# Mutational analysis of a minibinder against ribosomal protein bS6

The target is bS6, a protein of the small ribosomal subunit, from a bacterium of the PVC group.

Target sequence: MNKYEALIIFREDLKDTDWETAVAAVESEIQRLDGSVSSTTRLGKREFARPLQKQLSGHYGLMAFELAGDKVAPLLARLKLDERVFRVQVVTAPPVPSAPLAPKQEMAKVEEEEEEDDGVSE

The starting design, a 94-residue minibinder with three helices: SELARRLRNFEEAGEMVDYLDGREIMYARKLPPDDPALQRLAAFFEELKARWEEIERAGLDRPENLPDEAEHREFRQRMDEVLREAQEEIARRQ

Computed backbone of the complex, before any changes:
């Protein structure tokens, strides 16, 4: 079991009332993989650094969780199928300055239609 | 082709902008706002973003407007450096 932190970006047209449902779906996927979620923080709607797939913004959340390292890639693959999830970026929490680094999926992204891989996969 | 290669470099620079934006959000929660490593990460992010925007405005159909292999290598090296420095500072504070 390793500790991770994910920056999750949901689709711009996600309604405020749907945010909790979207987060619950991600939490459920982590739990299905025998992980546990420590905290979820809503950062709110935020503009992207640059336009992506004709969108200018998204709904940002930060999630702290524990998961076996070999389950991170399956988690990200599953999140790519969730139409609400625009992008995900995962890092080890805390970062290790020595050889054991964040999983390769820190740039691994949930693949969005009309765009390549993004947040959490490479 | 040279154009295709430089277009790939431009696309990767955009991906680096996106990645740095996310890392800045995550690391700003773990470091003081005046931390030098965080400031260097934020500064490189703004520089890379500005360069990316300049290239987009100049046009993508001429190779001389796009980043060559040397510029692309420099961007990656600088990204790795600012990320490493921030990660080391976060780990030091643990």
């Amino acid at each position: 079991m390793n500790k991770y932190e994910a920056l999750i970006i949901f689709r711009e047209d996600l309604k405020d009332t749907d945010w909790e449902t979207a987060v619950a779906a991600v939490e459920s996927e982590i739990q299905r993989l025998d992980g546990s979620v420590s905290s979820t923080t809503r950062l709110g709607k935020r503009e992207f650094a640059r336009p992506l797939q004709k969108q200018l913004s998204g709904h940002y959340g930060l999630m702290a969780f524990e998961l076996a390292g070999d389950k991170v890639a399956p988690l990200l693959a599953r999140l790519k199928l969730d139409e609400r999830v625009f992008r995900v970026q995962v890092v080890t929490a805390p970062p290790v300055p020595s050889a054991p680094l964040a999983p390769k999926q820190e740039m691994a992204k949930v693949e969005e239609e009309e765009e390549e891989d993004d947040g959490v996969s490479e | 082709s040279e154009l295709a290669r430089r277009l790939r470099n431009f696309e990767e620079a955009g991906e680096m902008v996106d990645y740095l934006d996310g890392r800045e959000i995550m690391y700003a929660r773990k470091l003081p706002p005046d931390d030098p490593a965080l400031q260097r990460l934020a500064a490189f992010f703004e520089e890379l973003k500005a360069r990316w925007e300049e290239i987009e405005r100049a046009g993508l159909d001429r190779p001389e407007n796009l980043p060559d292999e040397a510029e692309h290598r420099e961007f990656r090296q600088r990204m790795d450096e600012v990320l490493r420095e921030a990660q080391e500072e976060i780990a030091r504070r643990q």

The site combines a face of the target's β-strands, including E5, L7, R46, Y60, L62, Q89 and V91, with loops bearing A49, R50, P94 and P95. Helix 1 of the binder makes most of the initial contacts. Nothing here has been tested experimentally: the structures and all effects on binding are computational predictions. Each mutant is built from the running best and compared with it, and all mutations are in the binder.

## K30Y+Q87E

K30Y+Q87E is predicted to be beneficial. Binder K30 forms a salt bridge with target E5; the tyrosine hydrogen-bonds to E5 instead and rests against target P94 and P95, whose rings suit an aromatic partner. Binder R29 takes over the salt bridge, while residue 87 moves from target P95 to V96 and P97. The two contributions cannot be separated here, and both mutations enter the running best.

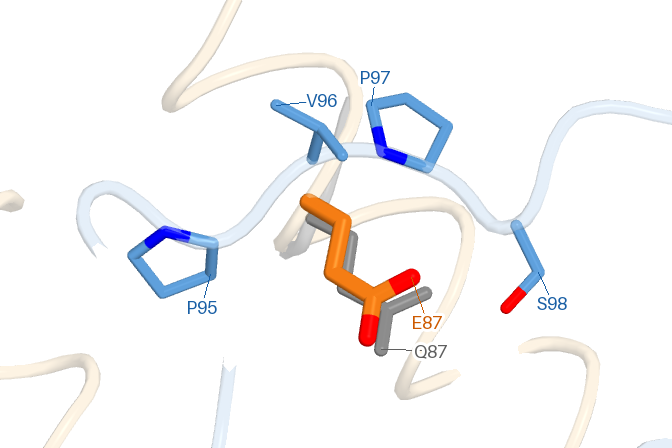
Q87E beside target P95, V96, P97 and S98, with the old side chain in gray, the new one in orange and target residues in blue. Dashes in these pictures mark polar contacts in a single prediction; the text follows the consensus of the predictions, so the two can differ.

## G14L+Y19W+R76V+E87D

The predicted effect of G14L+Y19W+R76V+E87D is negative. Binder L14 touches target R50 but lacks the glycine's backbone hydrogen bond to it, and the binder repositions. Binder W19 and V76 gain contacts with target M107 and L101, respectively, and D87 keeps the glutamate's partners. The lost bond may outweigh the added packing, although no mutation is isolated.

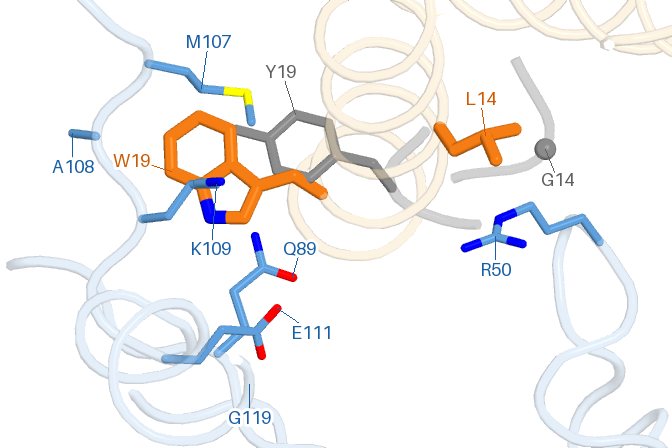
Y19W and G14L, with target residues including R50, Q89 and M107.

## R23H+W52Q

R23H+W52Q is predicted to be deleterious. The histidine stays against target V91 and adds a hydrogen bond to Q89, but the glutamine abandons the tryptophan's contact with target R50. In the altered pose, binder M26 also leaves target E5 and A6. Aromatic rings pair well with arginine, so removing the tryptophan is a plausible cost.

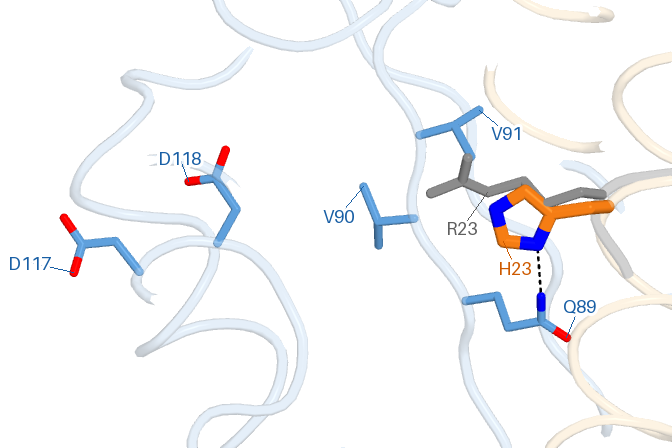
R23H near target Q89, V91 and D118.

## D35S

D35S is predicted to be neutral. Neither residue at this binder loop position engages the target consistently, and the mutation is not kept.

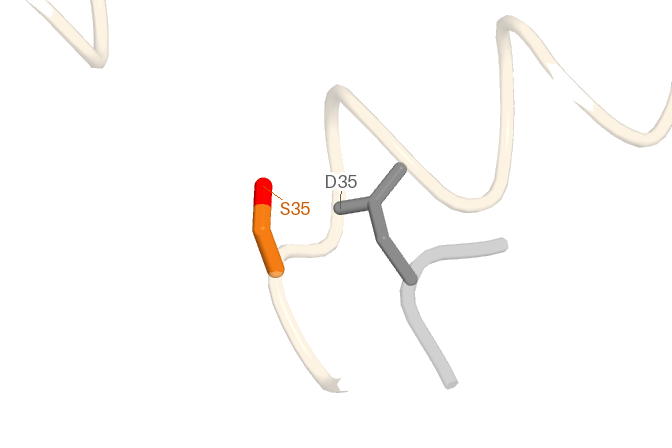
D35S, with no target residue near enough to show.

## R29K+Q94R

For R29K+Q94R, the predicted effect is negative. Lysine preserves the salt bridge to target E5 but loses the arginine's contact with target L62, while binder residue 94 touches target P94 in both forms. Charge alone may be insufficient at position 29, though Q94R could also contribute.

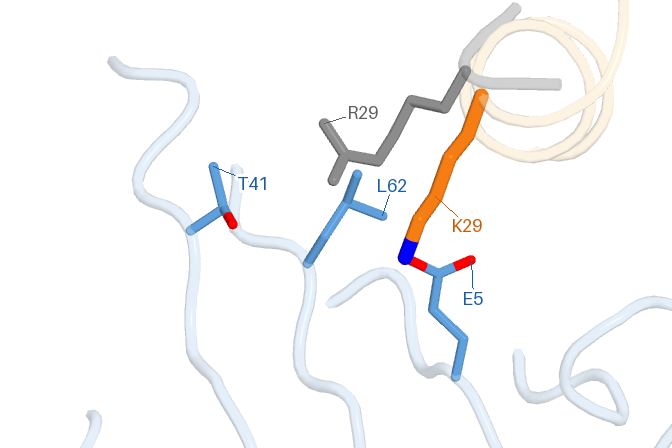
R29K with target E5, T41 and L62.

## F75L

The predicted effect of F75L is negligible. This helix 3 position has no persistent target contact before or after, and the running best remains K30Y+Q87E.

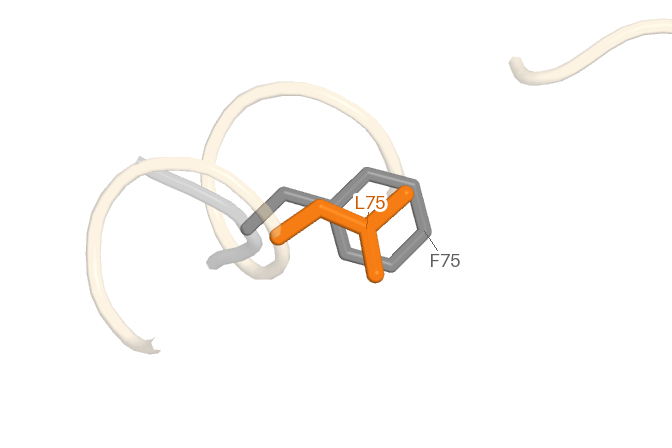
F75L, with no target residue in drawing range.

## Y19N+I25A

Y19N+I25A is predicted to be strongly deleterious, and the mutant cannot be placed reliably on the target. In the running best, binder Y19 lies against target Q89, with a backbone hydrogen bond, and binder I25 nestles among target L7, R46 and Y60. Shrinking both side chains probably removes packing that holds helix 1 on the strands.

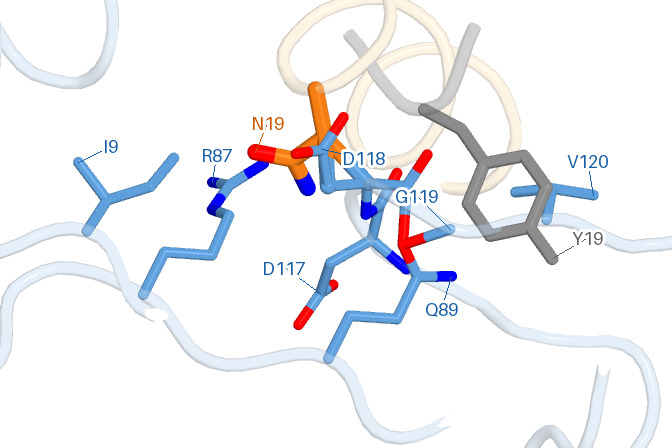
Y19N, with target residues including I9, R87 and Q89.

## Y30S

Y30S has a strongly negative predicted effect. Serine keeps neither the hydrogen bond to target E5 nor the packing against P94 and P95. The binder moves, and its Y27 and E87 disengage from target residues 95–97. Since serine also has a hydroxyl, this single mutation points to the tyrosine's ring and reach as what matters.

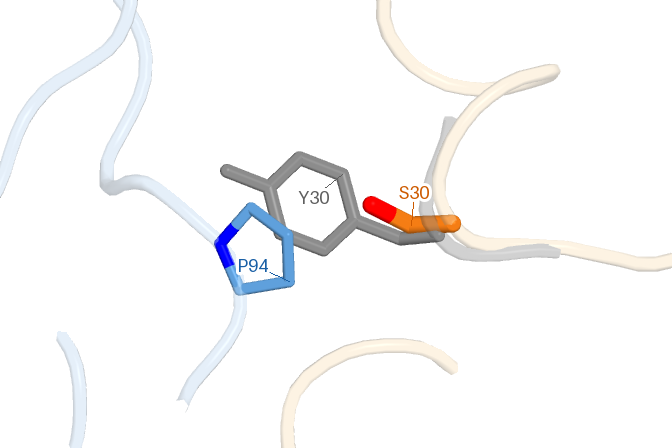
Y30S near target P94, with the old binder superposed on the new pose.

## D18E+G22S+R23D+I25F

D18E+G22S+R23D+I25F is predicted to be highly deleterious, leaving no dependable pose. Beforehand, binder D18 forms salt bridges with target R50 and R87, and binder G22 grazes target L7 and Q89. Larger residues at positions 22 and 25 might crowd the strands, but the longer acid at 18 or the charge reversal at 23 could equally be responsible.

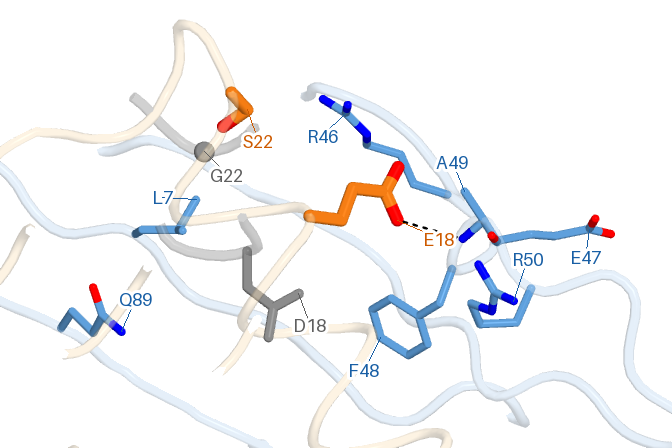
D18E and G22S, with target residues including L7, R46, R50 and Q89.

## L3F+Y19F+F75L+D80E

The predicted effect of L3F+Y19F+F75L+D80E is positive. Binder F19 retains the packing and backbone hydrogen bond with target Q89, suggesting that the tyrosine hydroxyl is dispensable, and binder M26 now reaches Q89 too. The other mutated positions have no stable target partners, so the contacts explain little of the gain. All four mutations are carried forward.

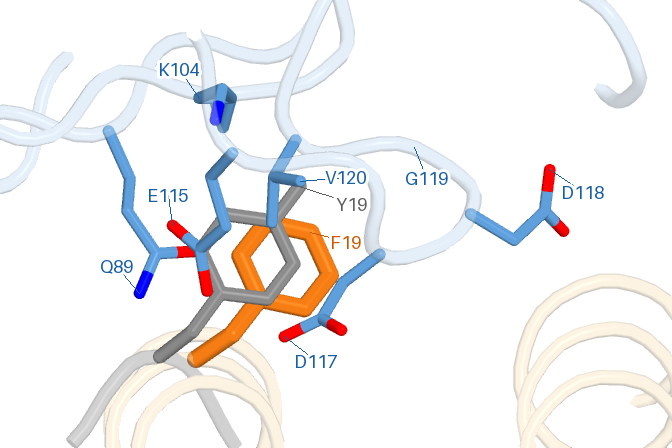
Y19F, with target residues including Q89, E115 and D118.

## M79Q

M79Q is predicted to be beneficial. Neither side chain holds a lasting contact with the target, but the binder settles differently, bringing its E87 against target P95 and its A91 against target V96. The benefit therefore appears indirect, perhaps through better seating of helix 3. This mutant becomes the running best.

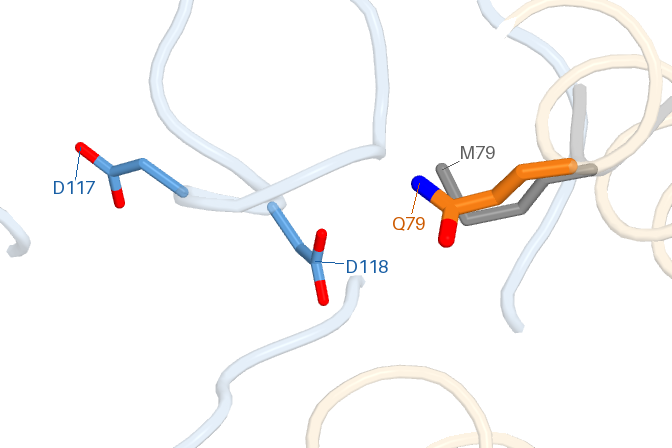
M79Q with target D117 and D118.

## R23L+R84P

R23L+R84P has a negative predicted effect. In the running best, binder R23 now hydrogen-bonds to target Q89 and the E114 backbone, lies against V91 and forms a salt bridge with D118. Leucine merely brushes Q89 and V91. The proline loses a marginal contact with target P97 and may distort helix 3. As the pose changes, the hydrogen bond from binder Y30 to target E5 also breaks.

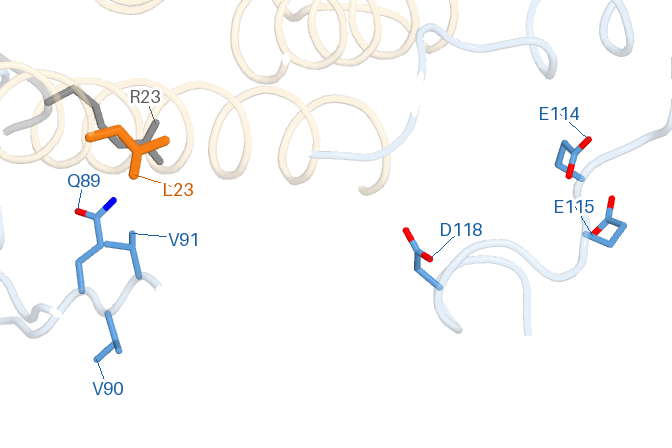
R23L near target Q89, V91, E114 and D118.

## F19K+R23N+F45L+W52Q

F19K+R23N+F45L+W52Q is predicted to be severely deleterious. No credible complex emerges, so only the old contacts can be examined. The mutations remove the aromatic rings facing target Q89, A49 and R50, along with the arginine that reaches target D118, probably weakening several parts of the interface at once.

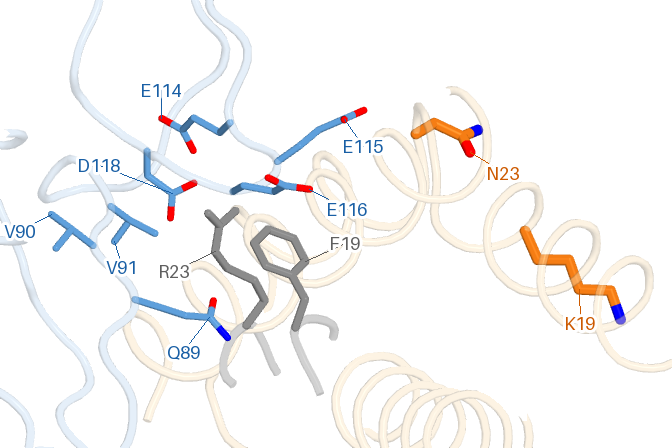
R23N and F19K near target Q89, V91, E114 and D118, with the mutant overlaid on the earlier pose.

## G14Q

The predicted effect of G14Q is strongly negative. The glycine's backbone hydrogen bond to target R50 disappears and the binder shifts: its D18 stops packing against R50, and its D21 and K49 release target A49. Leucine at position 14 also loses this bond, suggesting that glycine permits a close approach that larger residues obstruct.

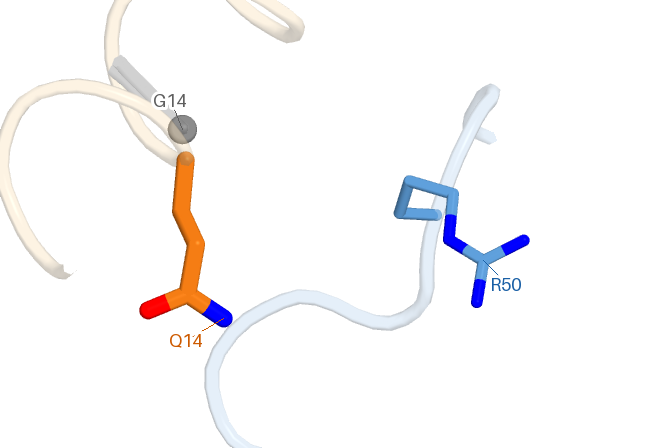
G14Q beside target R50.

## V17L+I25L+Y27N+R76I

V17L+I25L+Y27N+R76I is predicted to be strongly deleterious. Binder residue 25 trades target L7 for L43, and residue 27 lets go of target P95; residue 17 remains peripheral and 76 unengaged. The displaced binder also loses the contacts of its R23 and M26 with target Q89, and of its Y30 with target P95. I25L and Y27N seem the likeliest causes, though neither is tested alone.

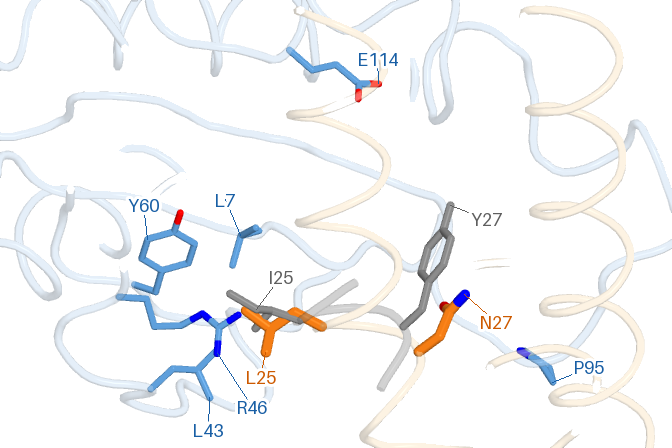
I25L and Y27N near target L7, L43, R46, Y60 and P95.

## D21E

For D21E, the predicted effect is negative. The longer acid stays against target A49 and adds hydrogen bonds to its backbone and to target Y60. However, the binder moves, separating its I25 from target R46 and its M26 from target E5 and A6. The new bonds apparently do not repay the lost packing.

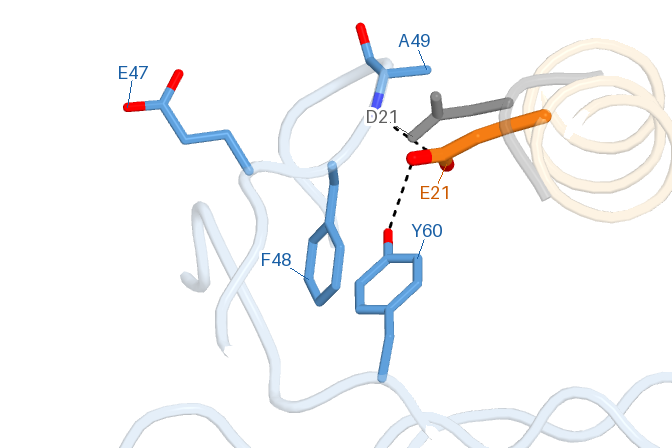
D21E with target E47, F48, A49 and Y60.

## The resulting design and the target's preferences

The overall best carries L3F+Y19F+K30Y+F75L+M79Q+D80E+Q87E. Their combined predicted effect is strongly positive, and the interface is modelled with confidence.

Final sequence: SEFARRLRNFEEAGEMVDFLDGREIMYARYLPPDDPALQRLAAFFEELKARWEEIERAGLDRPENLPDEAEHRELRQRQEEVLREAEEEIARRQ

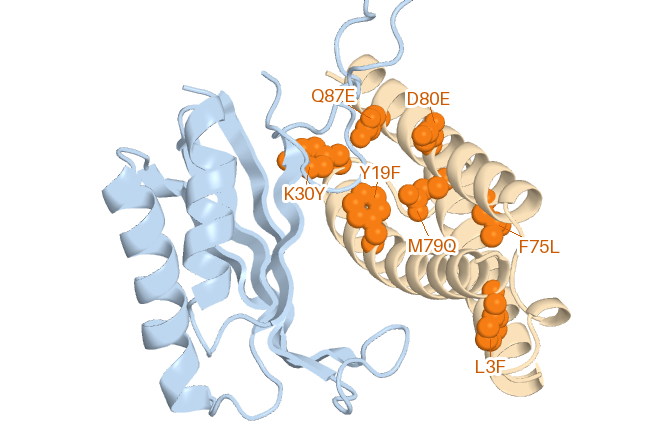
The final complex, with the target in pale blue, the binder in pale orange and side chains that differ from the start as orange spheres.

The predictions favor an interface carried by helix 1. Over the target's strands, they favor nonpolar binder side chains: a phenylalanine or tyrosine at 19, with I25 and M26 against target L7. Arginines appear to suit the flanking positions, with binder R23 reaching target Q89 and D118, and binder R29 spanning target E5 and L62. At the target's A49–R50 loop, the favored arrangement is glycine at 14, aspartates at 18 and 21, and aromatic residues at 45 and 52. The target's proline-rich loop is best met by binder Y30, supported by Y27 and helix 3.

Single mutations argue most clearly against enlarging binder G14, shrinking Y30 or lengthening D21. The combined mutants, less decisively, discourage replacing R23 or I25 and stripping aromatic rings from the interface. New contacts are not favored when they pull helix 1 away from its existing partners.